Reading swaps in a minibinder against a DJ-1 family protein

The target is a bacterial DJ-1 family protein, and its sequence is MPTALVILANGFEDIEAMTIIDILRRGDIDVTVAGLESLSITSAHNTTISVTETLADNHDEIFDTVILPGGEPGTTHLENSREVETVIKNHHAQGKLIAAICAAPRVLDKIGIISGKRATSYPAFKEAMTSCNYSEEAVVVDDNLITSRGPATAHQFAFAILENLNSITKVNELKEAMLYNA
The binder is a 70-residue minibinder, which starts as NREEKLARRAELQEQINILVAIAFKLYEMRKETTDPEEKKKLKAELKIVILMIRALKRQFFKVTRELERQ

In silico complex, binder last:
């Protein structure tokens, strides 16, 4: 069973975070949801959720993927975290899948792991994406890097991650079961 | 059958709730402790509980998938 780490900071984007967690769990991915600094995490739209571990509790573990939802101030908190930087660098060094959506791709640019790669972000953060080959596609896949644009592309983003970790067959089965193309 | 799967999922949820309460207590104790050796011990205990919660959640999600196919 493939493993995924989703890192949630206060101010995370509601649709992006929940869509990622929901779709990947439906797709038989072992999803660990870690709070950046707390077990109680409040979204950008003032919904508070409880998680059962923090990033400090698993910062030295290796997952098959690490996933950063967007949102503000959630992305700012991720960007300013040494633990996030360390976790991302360790996974990148091991060739693991790194995925980020909306504002969160700018975190990867700041860390320095997307130089010369194809990537996207929420449009307002294009200027912060100075080292990559920026694309405006809904989801951009470049080897072990998957990026996407915002809340409305969160399903496509999660399905691209699921395809990488499992198969296109699993993605198509799930799209039908979830009425994605209805 | 569906009734047995619902009962199993409820049992898993109760086990998860108990372990989550223990994890929250260990997390708070770790934050309050100033002794480095006690903090290290609490970190190790919390990791064990976290891994147990992860294992129970995997079973919970498996039963949930089975119920959705019914």
């Amino acid at each position: 069973m493939p493993t995924a780490l989703v890192i949630l900071a206060n101010g995370f984007e509601d649709i992006e975070a929940m869509t990622i967690i929901d779709i990947l769990r439906r797709g038989d991915i072992d999803v660990t949801v870690a709070g950046l600094e707390s077990l109680s995490i409040t979204s950008a739209h003032n919904t508070t959720i409880s998680v059962t571990e923090t990033l400090a509790d698993n910062h030295d573990e290796i997952f098959d993927t690490v996933i950063l939802p967007g949102g503000e101030p959630g992305t700012t908190h991720l960007e300013n975290s040494r633990e996030v930087e360390t976790v991302i660098k360790n996974h990148h060094a091991q060739g693991k899948l790194i995925a980020a959506i909306c504002a969160a791709p700018r975190v990867l640019d700041k860390i320095g792991i997307i130089s010369g790669k194809r990537a996207t972000s929420y449009p307002a953060f294009k200027e912060a994406m100075t080292s990559c080959n920026y694309s405006e596609e809904a989801v951009v896949v470049d080897d072990n890097l998957i990026t996407s644009r915002g809340p409305a592309t969160a399903h496509q983003f999660a399905f691209a991650i699921l395809e990488n970790l499992n198969s296109i067959t699993k993605v198509n089965e799930l799209k039908e079961a979830m009425l994605y193309n209805a | 059958n569906r009734e047995e799967k619902l009962a199993r999922r409820a049992e898993l949820q109760e086990q998860i709730n108990i372990l989550v309460a223990i994890a929250f207590k260990l997390y708070e104790m770790r934050k309050e402790t100033t002794d480095p050796e006690e903090k290290k011990k609490l970190k190790a205990e919390l990791k064990i509980v976290i891994l147990m919660i992860r294992a129970l959640k995997r079973q919970f999600f498996k039963v949930t998938r089975e119920l959705e196919r019914q």
Structures and outcomes alike are computed here: each verdict comes from a structure prediction model's interface score, and nothing has been measured in an assay.

Q: The first candidate makes one swap in the binder's helix 2, K57->H. K57 hydrogen-bonds to the target's T52 and sits near the target's R25, which is also positive. What does histidine do here?

A: Predicted binding is greatly reduced, so the starting design remains the running best. The model gives H57 no reliable placement, so no new contacts can be read. Histidine is shorter than lysine and mostly uncharged, but the contacts alone don't explain so large a drop.

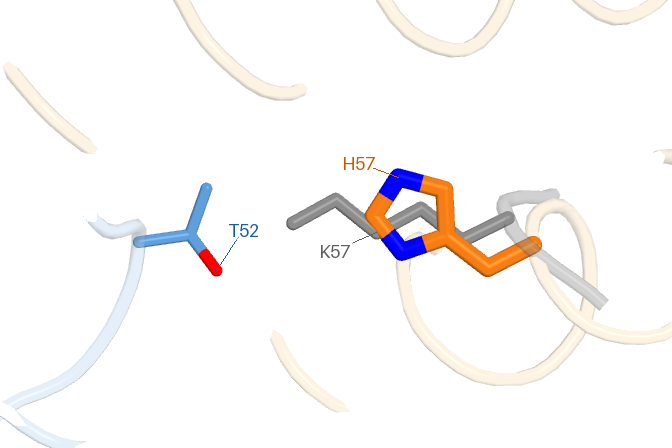
K57->H in close-up, with the old side chain gray, the new one orange and the target's T52 blue. Throughout, dashed lines are the polar contacts of just the one model drawn; the discussion ignores those that don't recur across predictions.

Q: The next candidate turns to helix 1 with Y27->W. Y27 hydrogen-bonds to the backbone of the target's E37 and lies against the target's L39 and T54. Can a larger ring take over?

A: Predicted binding is essentially unchanged, and the swap is not carried forward. W27 still covers L39 and T54 and adds S38, but the hydrogen bond to E37 is gone. The wider aromatic surface probably makes up for the lost polar contact.

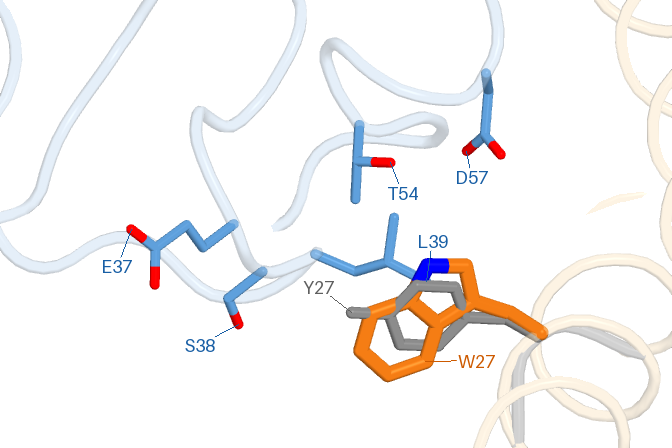
Y27->W beside the target's E37, S38, L39, T54 and D57.

Q: Now L46->K, in helix 2. L46 makes only slight contact with the target's D57. What changes when a greasy side chain becomes a charged one?

A: The candidate is predicted to bind better and becomes the running best. K46 lies along D57 and forms a salt bridge with it. The binder's R30 gives up its own salt bridge to D57, while R58 gains contact with the target's M1. The likely reason is charge: lysine suits an acidic neighbor in a way leucine cannot.

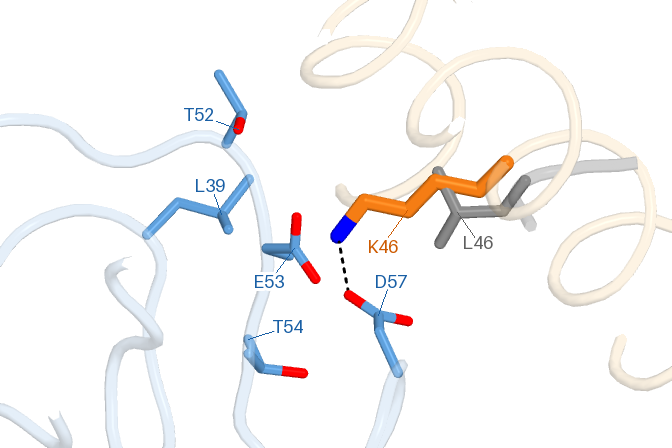
L46->K with the target's L39, T52, E53, T54 and D57.

Q: Three swaps arrive together: V20->T in helix 1, and K43->F and T64->I in helix 2. V20 rests against the target's T52, K43 only grazes the target's A56 and H59, and T64 has no lasting contact with the target. How does the set fare?

A: It is superior by the score, and all three swaps are carried forward. T20 keeps the contact with T52, F43 now lies against the target's D57, and I64 still touches nothing steadily. F43 makes the clearest new contact, perhaps because its ring offers more surface, but no candidate tests these swaps separately, so the credit stays shared.

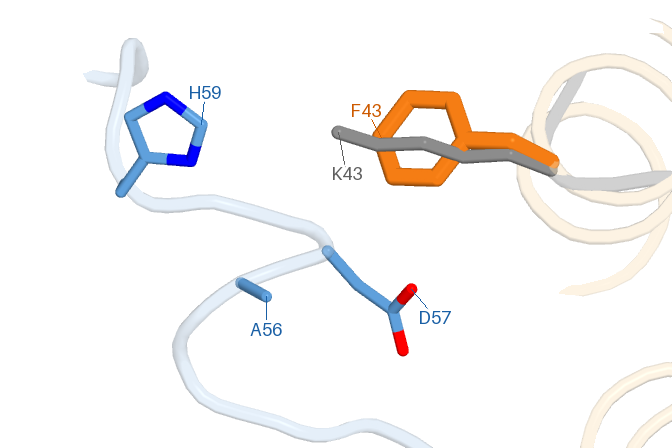
K43->F near the target's A56, D57 and H59.

Q: What if helix 2 takes R58->H? In the running best, R58 covers the target's M1 and D30 and forms a salt bridge with D30.

A: This one is less likely to bind, by the model, and the running best stands. H58 keeps M1 but loses D30 altogether. Elsewhere, K46 gains a hydrogen bond to the backbone of the target's T52, and R69 comes near the target's K170, another positive charge. Losing the charge pairing with D30 is the probable cost.

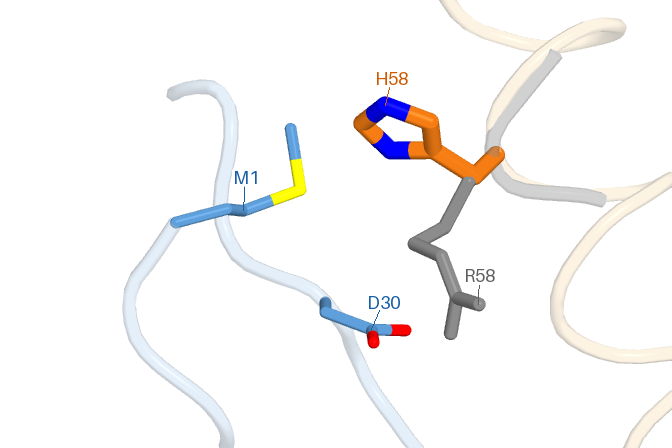
R58->H with the target's M1 and D30.

Q: Two neighbors in helix 1 change at once, A23->V and F24->H. A23 barely reaches the target's T52, and F24 sits against the target's L39. Is it wise to trade a phenylalanine for a histidine?

A: The pair is predicted to be advantageous and joins the running best. V23 now rests firmly on T52. H24 keeps its contact with L39 and adds hydrogen bonds to the target's S50 and to the backbone of V51. K46 loses some packing against D57 but keeps its salt bridge. A polar ring seems to suit this mixed spot, though the two swaps are never tested apart.

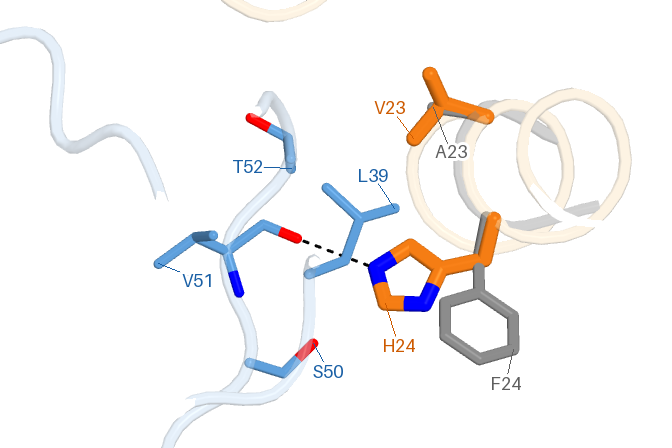
F24->H and A23->V with the target's L39, S50, V51 and T52.

Q: Another triple: Y27->T in helix 1, with K46->Y and F61->Y in helix 2. Y27 holds the backbone of the target's E37 and covers L39 and T54, K46 pairs with the target's D57, and F61 stacks against the target's R25. What happens?

A: The set is predicted to be highly damaging, and the running best is kept. T27 retains only L39, and Y46 touches D57 without a salt bridge. Y61 stays on R25 and adds a hydrogen bond. The binder's K47 also loses its contacts with the target's D57 and E61. The lost charge at 46 and lost ring at 27 may both contribute, but the set cannot divide the blame.

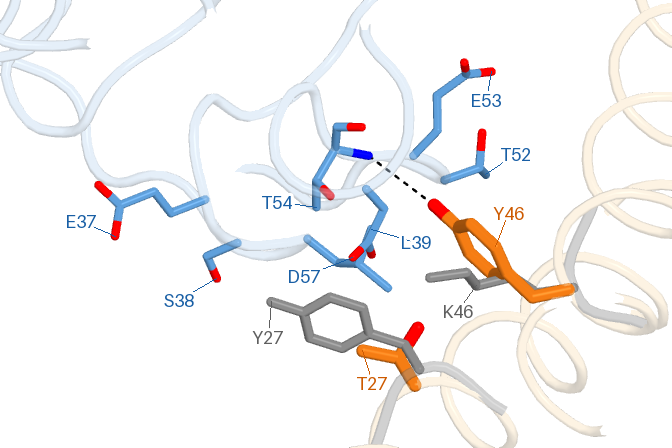
Y27->T and K46->Y among the target's E37, S38, L39, T52, E53, T54 and D57.

Q: Next is R54->V, in helix 2. R54 forms salt bridges with two acidic target residues, E53 and E61. Could a small greasy residue serve instead?

A: Predicted binding falls sharply, and the swap is dropped. V54 hardly meets E53. Nearby, K47 loses its salt bridge with E61, R58 its packing on D30, and R65 its packing on the target's D28. An uncharged valine cannot answer two acids, which probably explains much of the fall.

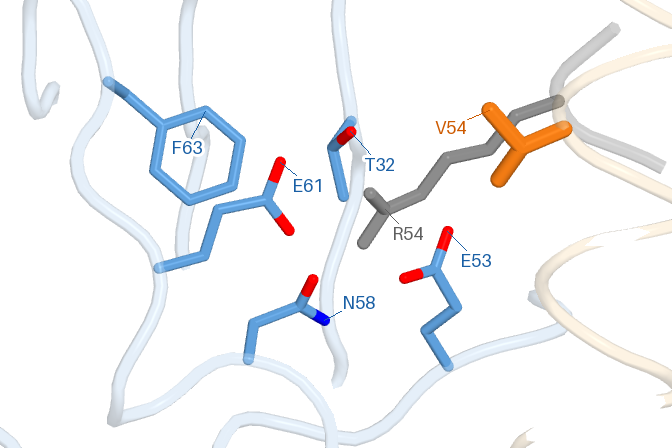
R54->V with the target's T32, E53, N58, E61 and F63.

Q: R58 is revisited with R58->E. The arginine packs on the target's D30 and forms a salt bridge with it. What follows when its charge is reversed?

A: The candidate is far inferior by the score, so R58 stays. E58 finds no lasting contact on the target, and F43 leaves D57. Two negative side chains, E58 and D30, would be expected to repel each other.

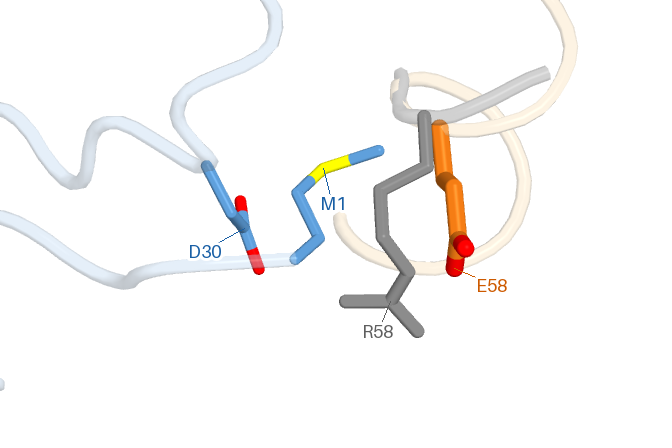
R58->E near the target's M1 and D30.

Q: Two helix 2 swaps come together, R54->E and E68->D. R54 pairs with the target's E53 and E61, while E68 pairs with the target's R26. How do they do?

A: The pair is predicted to bind much worse, and neither swap is kept. Neither new side chain can be placed with confidence. Reversing the charge at 54 puts a negative group near two acids, a plausible cause, whereas E68->D keeps its charge but shortens the side chain. Their effects cannot be separated here.

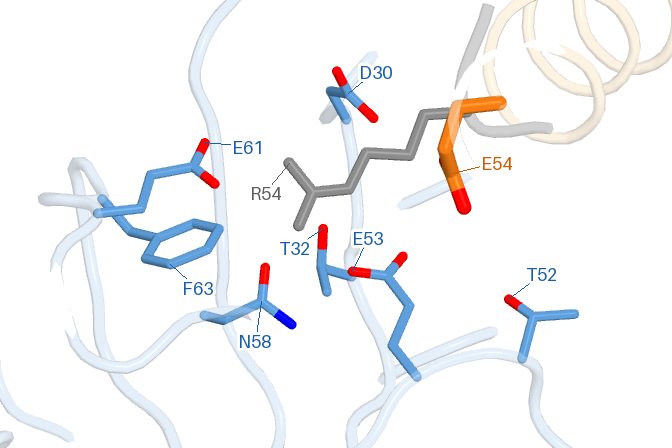
R54->E with the target's D30, T32, T52, E53, N58, E61 and F63.

Q: Tryptophan now goes in twice, as Y27->W in helix 1 and K46->W in helix 2. Y27 holds the backbone of E37 and covers L39 and T54; K46 has its salt bridge with D57. Does added aromatic surface pay?

A: Predicted binding is reduced, and the running best is unchanged. W27 keeps L39 and T54 but loses E37. W46 lies against the target's E53 and D57 without a salt bridge. R30 regains one to D57, yet K47 and I50 lose contacts there. Y27->W alone was neutral in an earlier background, so the lost charge at 46 is the likelier problem, not a proven one.

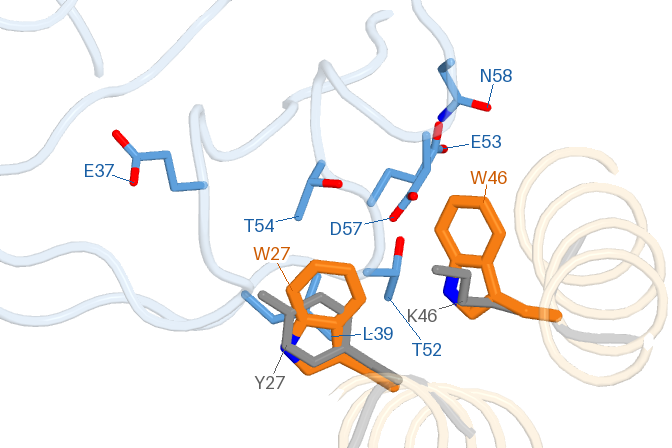
Y27->W and K46->W among the target's E37, L39, T52, E53, T54, D57 and N58.

Q: Would R54->H be a gentler change? The arginine, again, bridges the target's E53 and E61.

A: By the model, this candidate is less likely to bind, and R54 remains. H54 hydrogen-bonds to E53 but no longer engages E61. Histidine is smaller and mostly uncharged, so it probably replaces only part of what arginine does.

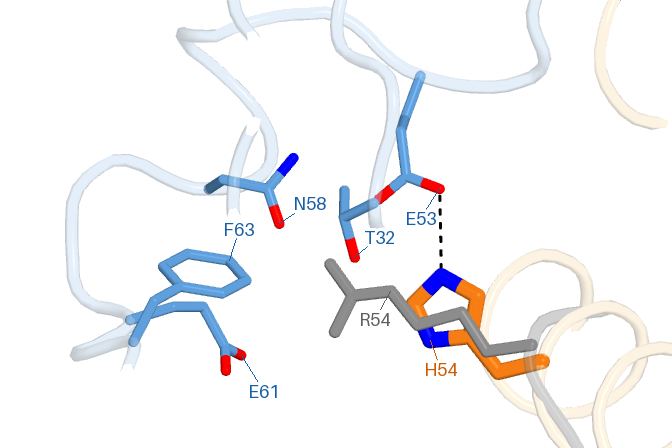
R54->H with the target's T32, E53, N58, E61 and F63.

Q: Now F61->Y alone, in helix 2. F61 stacks against the target's R25. What does one added hydroxyl do?

A: The swap is predicted to be tolerated, with no real gain or loss, and it is not carried forward. Y61 keeps the packing and adds a hydrogen bond to R25. Both residues offer an aromatic ring, which may be what matters most here.

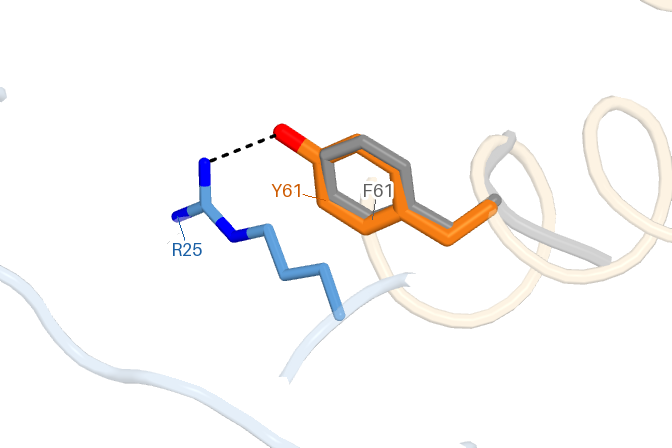
F61->Y beside the target's R25.

Q: Two helix 2 arginines change together, R54->K and R58->Y. R54 pairs with E53 and E61, and R58 packs on and pairs with D30. Is a lysine at 54 close enough?

A: Predicted binding gets worse, and both arginines stay. K54 hydrogen-bonds to the target's T32 instead of pairing with the acids, and Y58 moves onto M1, leaving D30. F43 loses D57, and K47 loses E61. The missing salt bridges probably matter, but the two swaps cannot be told apart.

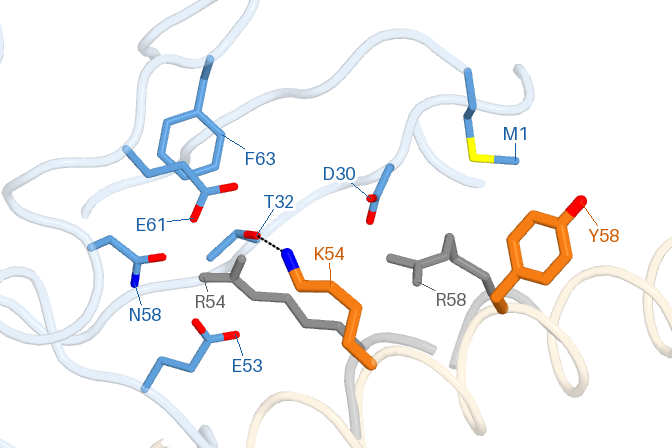
R54->K and R58->Y with the target's M1, D30, T32, E53, N58, E61 and F63.

Q: The last candidate combines Y27->F in helix 1 with K46->L and F61->L in helix 2. Y27 holds the backbone of E37 and covers L39 and T54, K46 pairs with D57, and F61 stacks on R25. What is the result?

A: The set is predicted to be strongly damaging and is set aside. F27 keeps L39 and T54 but not E37, L46 hardly touches D57, and L61 shifts from R25 to M1. R30 regains its salt bridge to D57, but F43, K47 and E68 each lose a contact. Lost charge and a lost ring are both plausible causes, and the blame stays shared.

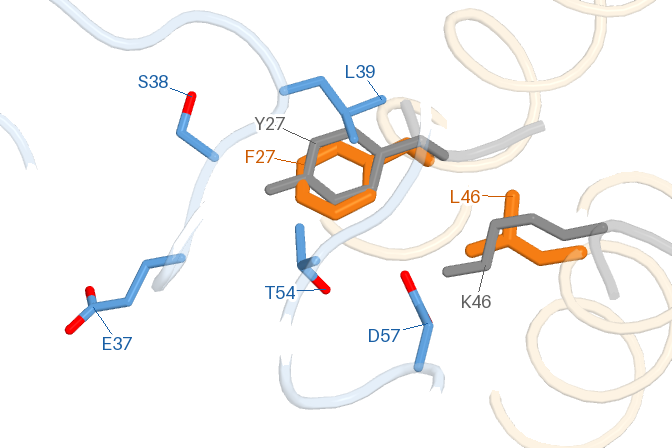
Y27->F and K46->L with the target's E37, S38, L39, T54 and D57.

The overall best is therefore the design carrying V20->T, A23->V, F24->H, K43->F, L46->K and T64->I, predicted to bind far better than the start: NREEKLARRAELQEQINILTAIVHKLYEMRKETTDPEEKKKLFAEKKIVILMIRALKRQFFKVIRELERQ

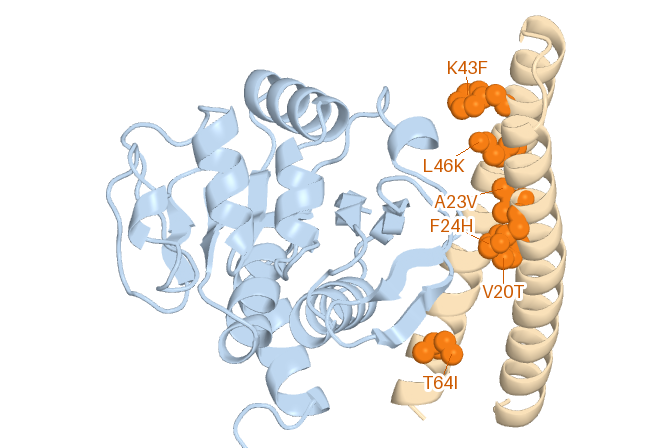
The whole final complex, with the target pale blue, the binder pale orange and the side chains that differ from the start shown as orange spheres.

What does this target want from a binder? The predictions favor positive side chains in helix 2 facing its acidic patches. Arginine at 54, facing E53 and E61, beats every replacement tried, though glutamate and lysine were tested only alongside other swaps. Arginine at 58, facing D30, is also favored: histidine and glutamate each do worse alone. Lysine at 46, facing D57, improves on leucine, and the later sets that remove it all do worse, though always with other changes. K57 should stay too, for reasons the contacts leave unclear.

Aromatic rings suit two places. Position 61 accepts phenylalanine or tyrosine against R25, and position 27 accepts tyrosine or, in the one background where it was tested alone, tryptophan against L39 and T54. In helix 1, valine at 23 and histidine at 24 are favored as a pair around T52, L39, S50 and V51. Phenylalanine at 43 belongs to a helpful set, but its own share is unknown. Above all, avoid placing negative charge opposite D30, and be wary of it near E53 and E61. Don't expect greasy or aromatic bulk to replace a well-paired positive charge.